# A nanobody against a heavy-metal-associated domain

Look first at a leucine on a loop of our target, a heavy-metal-associated domain-containing protein from Acidaminococcus. It offers a hydrophobic side chain between strands bearing lysines and aspartates. Our binder is a 121-residue nanobody, with both chains numbered sequentially rather than by an antibody scheme.

The target: MKKTYAIKADCANCAAKMEETVKQTAGVTDAVVNYMLLKLKVTFAEGADPKAVMAQARTNVRKIDDELDIDC

The starting nanobody: QVQLQESGGGLVQAGGSLRLSCAASGRTISNYNMGWFRQAPGKEREFVAAISSSGSFTNYADSVKGRFTISRDNAKNTVYLQMNSLKPEDTAVYYCAALYGESSSSEQLYWGQGTQVTVSS

Structure prediction before any mutation:
């Protein structure tokens, strides 16, 4: 299952950090960031709860850099 | 398919202002993230600004922060770029771009035709 979220990230390095952090979140099998156009596409593991997974992903991202954010 | 047409370009003196418009047709832009890019002669197309479909997030290239403002008016199906304190290095063709803000099998970008902005010193 794939879902899309708006994001705040203003550089390529910031986008790479976000993408890796989201990929490492439990319940995520893939993540792709288009930071220029503010889009994150997430592929969830079978049986994952997207709302719970993305709440954790947002927390993880904001711990890395508080200028990064996900609208979830 | 969404079609995009830019307008509002022209010749302006340094320090001046212009407002670009990007009129969309075929689809409402309410579900699209929208952006502006520019391409100067002999250079690659570069990012200028973006606004998310809800308007909750915006992003700007460092070279334009504080001078340019992106906005959207979903009722008019139009995106704007307010350009203030223009510099000769802002001279370029400006392109509007749209990216569907929901999941899709294709991540195709839709591009406008471009509008020329020339800033004289």
């Amino acid at each position: 299952m794939k879902k899309t979220y708006a994001i705040k990230a203003d550089c390529a390095n910031c986008a790479a950090k976000m993408e890796e952090t989201v990929k490492q979140t439990a319940g995520v099998t893939d993540a792709v960031v288009n930071y220029m156009l503010l889009k994150l596409k997430v592929t969830f593991a079978e049986g994952a709860d997207p709302k719970a997974v993305m709440a954790q992903a947002r927390t993880n991202v904001r711990k890395i850099d508080d200028e990064l954010d996900i609208d979830c | 398919q969404v079609q995009l047409q830019e307008s509002g370009g022209g010749l302006v003196q340094a320090g001046g202002s212009l407002r670009l418009s990007c009129a969309a047709s075929g689809r409402t832009i309410s579900n699209y993230n929208m952006g502006w890019f520019r391409q100067a002669p002999g250079k690659e197309r570069e990012f200028v600004a973006a606004i998310s479909s809800s308007g909750s997030f915006t992003n700007y290239a460092d070279s334009v922060k504080g001078r340019f403002t992106i906005s959207r008016d979903n009722a008019k199906n139009t995106v704007y770029l307010q350009m203030n304190s223009l510099k000769p290095e802002d001279t370029a063709v400006y392109y509007c771009a749209a990216l569907y803000g929901e999941s899709s099998s294709s991540e195709q970008l839709y591009w406008g035709q471009g509008t020329q902005v020339t800033v004289s010193s």

Every structure here is modelled, and every gain or loss is a computed estimate rather than a measurement.

That leucine is target L37, and binder F37, A50, L99 and L109 gather around it. The nanobody's CDR2 loop lies against target A6, I7 and K8, while CDR3 reaches T4, K39 and K41. We compare each candidate with the working design, the best so far.

## N33D

We swap asparagine for aspartate in CDR1, and predicted affinity falls. Binder N33 hydrogen-bonds to the backbone of target L37 and L38, whereas the candidate has no reliable pose. Aspartate has a similar shape but cannot donate a hydrogen bond, which may be the problem.

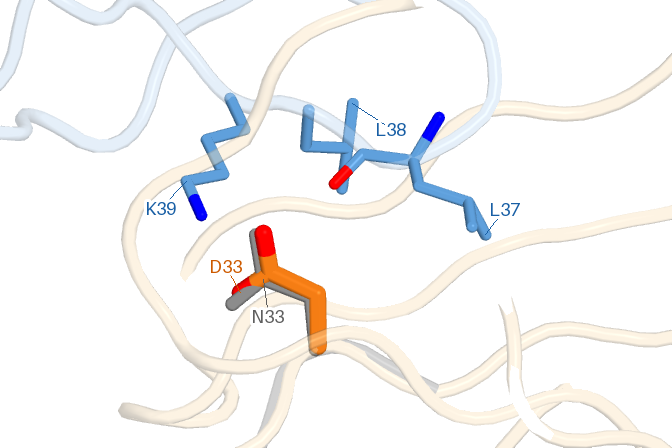
N33D overlaid on the earlier pose, with the old side chain gray, the new one orange and target L37, L38 and K39 blue. The close-ups each come from a single predicted structure, whose polar contacts are dashed; some don't hold up in repeat predictions, and the text doesn't count them.

## L99Y

With tyrosine at this CDR3 position, predicted binding is weaker. The leucine rests against target L37 and K39, and without it the model cannot place the binder confidently. A rigid ring may fit this spot poorly.

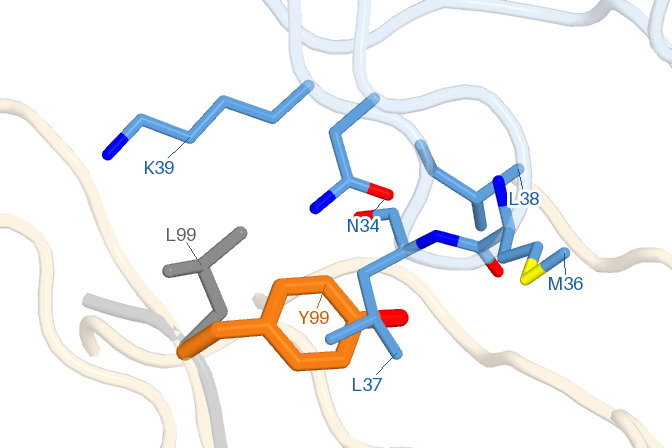
L99Y overlaid on the earlier pose, near target N34, L37 and K39.

## L99R and Y100F

Change these CDR3 neighbors together, and computed binding goes down. Binder L99's contacts and Y100's backbone hydrogen bond to target K39 give way to an uncertain pose. Arginine beside a lysine could be repulsive, but we cannot separate the two changes.

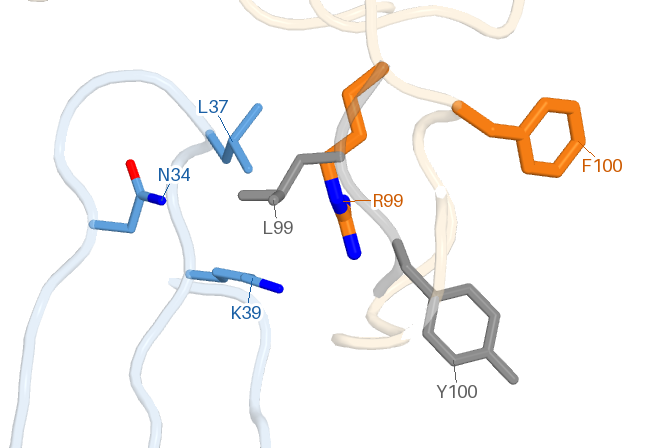
L99R and Y100F, with target N34, L37 and K39.

## E107R and Q108E

This pair, further along CDR3, is computed to be unfavorable. Binder E107 forms salt bridges with target K39 and K41, while Q108 has no lasting contact. The candidate yields no dependable pose, plausibly because a positive charge now faces two lysines.

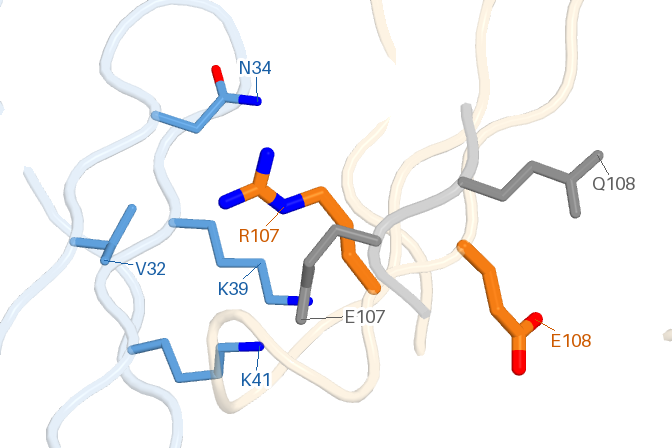
E107R and Q108E overlaid on the earlier pose, near target K39 and K41.

## G101S, S104V and S106N

We make three changes in CDR3, and predicted affinity rises. Before, binder G101 only grazes target T4, S104 grazes K41, and S106 has no steady partner. Now S101 makes backbone hydrogen bonds to T4 and K39. V104 nestles against target V32, K39 and K41, with a backbone bond to N34, which N106 also hydrogen-bonds.

Valine suits this patch because lysine's long stem is hydrocarbon, though the credit belongs to the trio. Binder E102 gains a backbone bond to K41 and N33 reaches K39, while E107 loses its K41 salt bridge and N59 its contact with target D10. This becomes the working design.

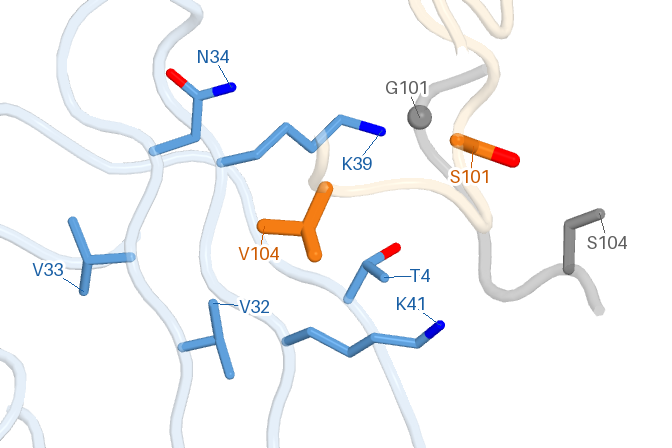
S104V and G101S, with the old binder overlaid on the new pose, near target T4, V32, N34, K39 and K41.

## Y100D

Predicted binding is stronger with aspartate at this CDR3 position. The backbone bond to target K39 persists, and binder N59 gains a hydrogen bond to the backbone of target M36. The aspartate side chain has no evident partner, so any direct explanation is tentative. We carry it forward.

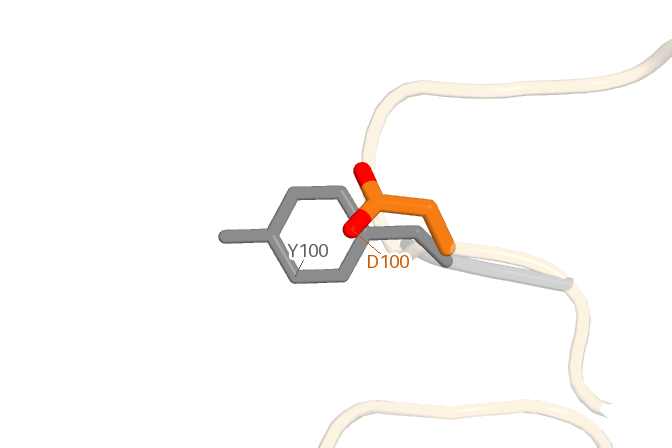
Y100D, with no target residue near enough to draw.

## N31D and Q108E

Add one acid in CDR1 and another in CDR3, and computed binding goes up. Neither position holds a steady target contact before or after, so contacts do not explain the gain. Q108E also appeared in the unfavorable pair with E107R, which shows how little a group reveals about one member. Both changes join the working design.

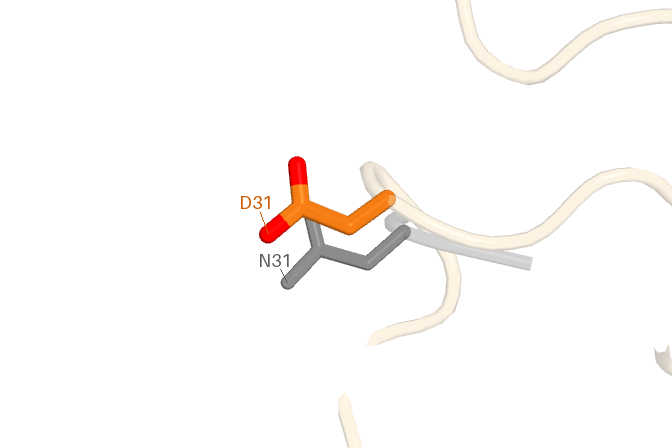
N31D, with no target residue within drawing range.

## F57Y, L99N and D100E

With one change in CDR2 and two in CDR3, predicted affinity falls sharply. Binder Y57 keeps phenylalanine's contacts with target A6, I7 and K8, adds L38 and D71, and now hydrogen-bonds to D69. N99 still touches L37 and hydrogen-bonds to K39, and E100 keeps its backbone bond.

However, binder F37 and A50 both leave target L37, and N59 loses its M36 bond while regaining D10. New hydrogen bonds may be poor compensation for a loosened hydrophobic cluster.

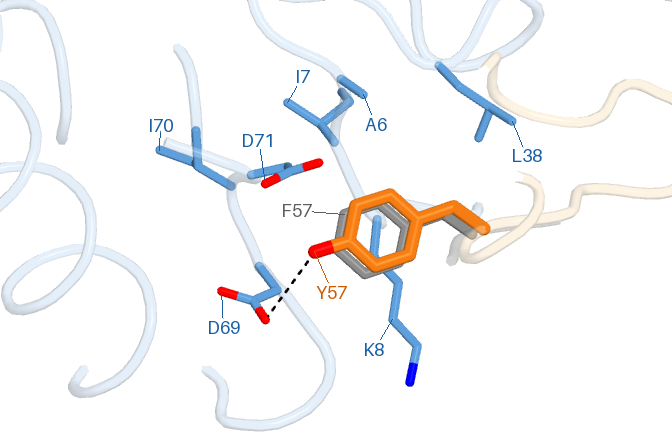
F57Y, with target A6, I7, K8, L38, D69 and D71.

## I51P and E102D

Predicted binding is far weaker with this pair. In CDR2, I51 only brushes target L38, and in CDR3, E102 makes its backbone bond to K41. No credible pose emerges afterward. Proline might distort the binder's backbone, although the shorter acid could contribute too.

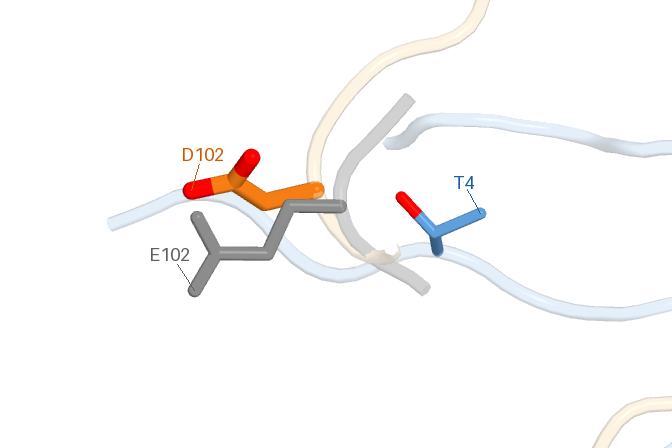
E102D, with target T4.

## N33M, N59F and E102Q

We change one residue in each CDR, and computed binding drops steeply. Binder N33 bonds to the backbone of target L37 and L38, N59 to that of Y35 and M36, and E102 to K41. The candidate's placement is uncertain. Methionine and phenylalanine lack asparagine's amide, which could leave the target loop short of partners.

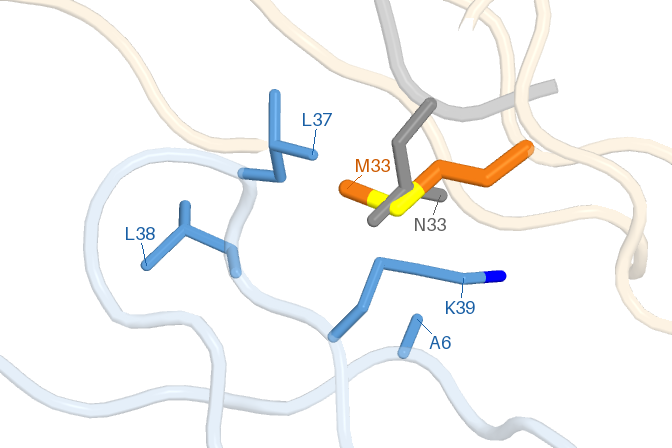
N33M, with target A6, L37, L38 and K39.

## I51F and N106E

These changes, in CDR2 and CDR3, are computed to be strongly unfavorable. Binder I51 has only glancing contact with target L38, while N106 hydrogen-bonds to N34. The model finds no convincing arrangement for the pair. Either the ring's bulk or the replacement of an amide by an acid could be responsible.

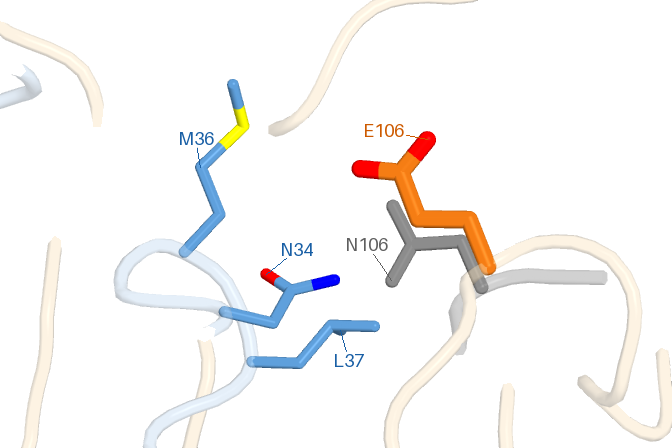
N106E, with target N34, M36 and L37.

## V104L

Add a single carbon in CDR3, and predicted affinity is much lower. Leucine keeps valine's contacts with target V32, K39, K41 and N34. Elsewhere, binder F57 picks up target I70, but A50 leaves L37, N59 loses its M36 bond and E102 its K41 bond. The longer side chain seems to shift the fit of the whole nanobody.

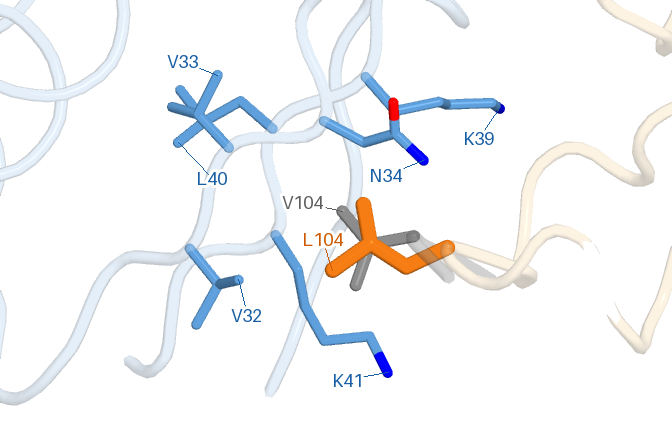
V104L, with target V32, N34, K39 and K41.

## N59H, S103R and N106R

Computed binding goes far down with histidine in CDR2 and two arginines in CDR3. Binder N59 and N106 hydrogen-bond to the target's N34 to M36 stretch, and S103 by now only skims T4 and K39. The candidate has no trustworthy pose. Positive charge near the lysines and the loss of two amides are both suspects.

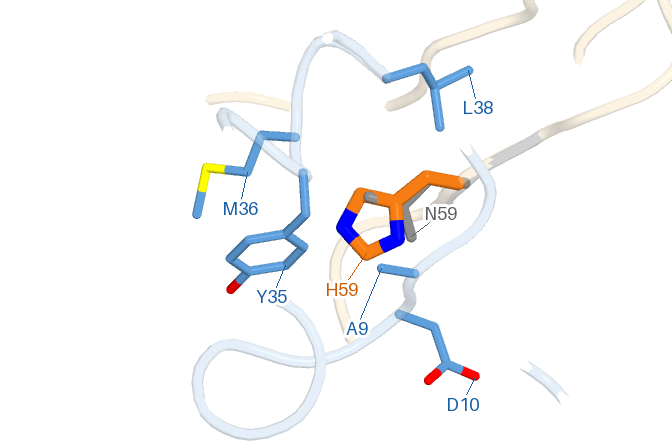
N59H, with target D10, Y35, M36 and L38.

## S52A, S54I and S103E

Replacing two serines in CDR2 and one in CDR3 makes predicted binding much weaker. All three start with only faint target contacts. Binder A52 now sits against target L38, I54 brushes A6 and D71, and E103 makes a backbone bond to K39. Binder A50 loses L38, but these small shifts hardly explain so large a decline.

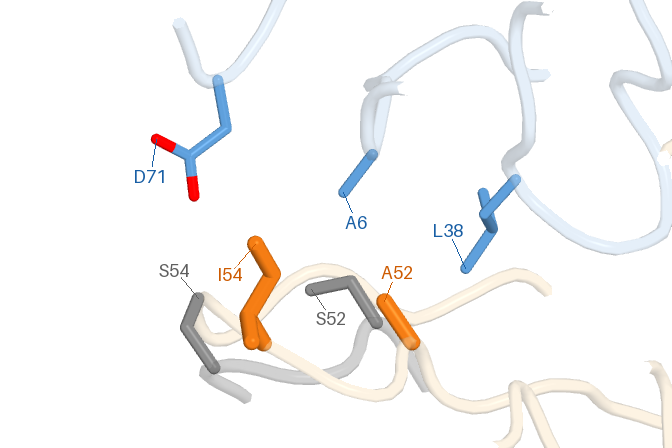
S52A and S54I, with target A6, L38 and D71.

## S103T

One extra methyl group in CDR3 sends predicted affinity sharply down. Threonine skims target T4 and K39 just as serine does, and binder V104 even gains contact with N34. The contacts leave this unexplained, though the loop's shape may be sensitive here.

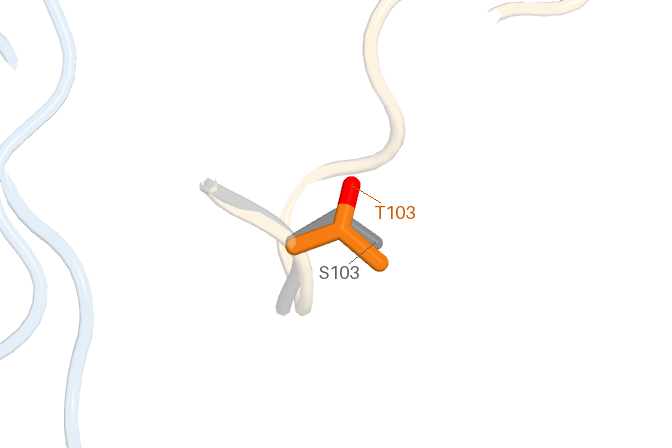
S103T, with no target residue close enough to show.

## S101G, E102Y and V104G

This CDR3 trio is computed to be very unfavorable. The original residues supply backbone bonds to target T4, K39, K41 and N34, and the candidate has no well-defined pose. Two glycines may loosen the loop, and one also removes the valine that covers target V32.

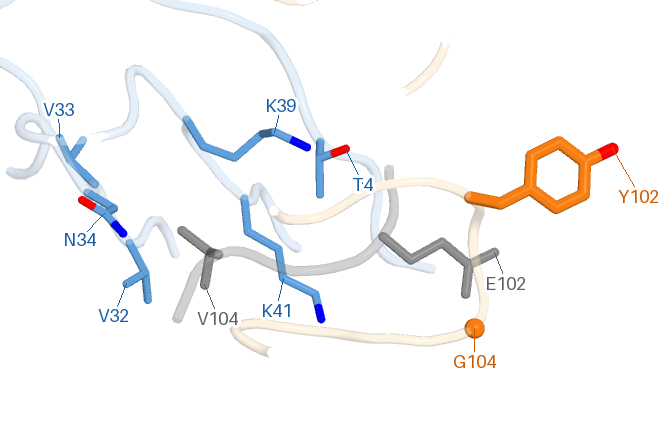
V104G and E102Y overlaid on the earlier pose, near target T4, V32, N34, K39 and K41.

## S52R, E102I and S103G

Predicted affinity is far lower after these changes in CDR2 and CDR3. Binder S52 lightly touches target A6 and L38, E102 bonds to K41, and S103 skims T4 and K39. With the replacements, the pose is unresolved. Arginine may crowd CDR2, or the other two may unsettle CDR3.

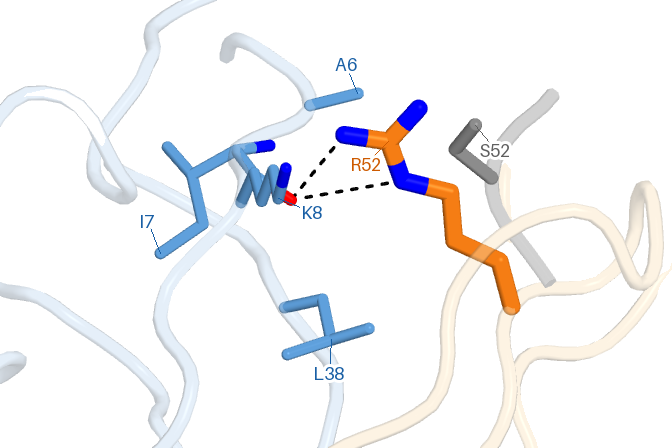
S52R, with target A6, I7, K8 and L38.

## F57Y, V104S and E108K

Computed binding goes down heavily with this combination. Binder F57 in CDR2 and V104 in CDR3 each cover a patch of the target, while E108 has no stable partner. The model cannot settle on a pose. Added polarity at both patches is one possible cause, and the charge reversal another.

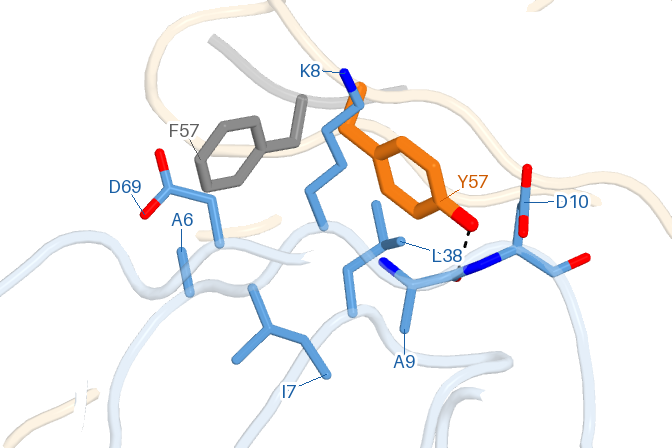
F57Y, with target A6, I7, K8 and D69.

## The resulting complex

The best design carries N31D, Y100D, G101S, S104V, S106N and Q108E. Its predicted binding is far stronger than that of the starting nanobody, with moderate confidence in the modelled interface.

Its sequence: QVQLQESGGGLVQAGGSLRLSCAASGRTISDYNMGWFRQAPGKEREFVAAISSSGSFTNYADSVKGRFTISRDNAKNTVYLQMNSLKPEDTAVYYCAALDSESVSNEELYWGQGTQVTVSS

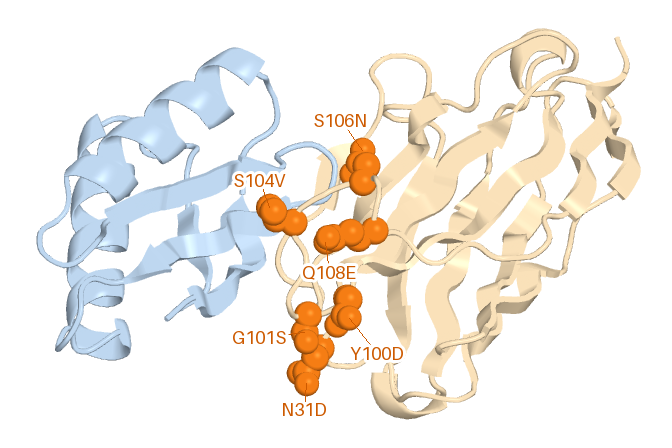
The whole final complex, with the target pale blue, the binder pale orange and the changed side chains as orange spheres.

## What this target wants

The predictions favor a hydrophobic cradle for target M36, L37 and L38, built from binder F37, F47, A50, L99 and L109, with F57 lying across target A6 to K8. Beside it, they favor asparagines at binder positions 33 and 59 to bond the target loop's backbone.

In CDR3, the preferred arrangement uses backbone hydrogen bonds from positions 100 to 102 to target T4, K39 and K41. It keeps serine at 103, a compact valine at 104 against target V32, and asparagine at 106 facing target N34. Acids are favored at 100 and, as a pair, at 31 and 108, without evident side-chain contacts.

The predictions argue against aspartate at 33, tyrosine at 99, and even slight enlargement at 103 or 104. Every candidate adding arginine or lysine also has lower predicted affinity, though always alongside other changes, so avoiding positive charge is a more tentative lesson.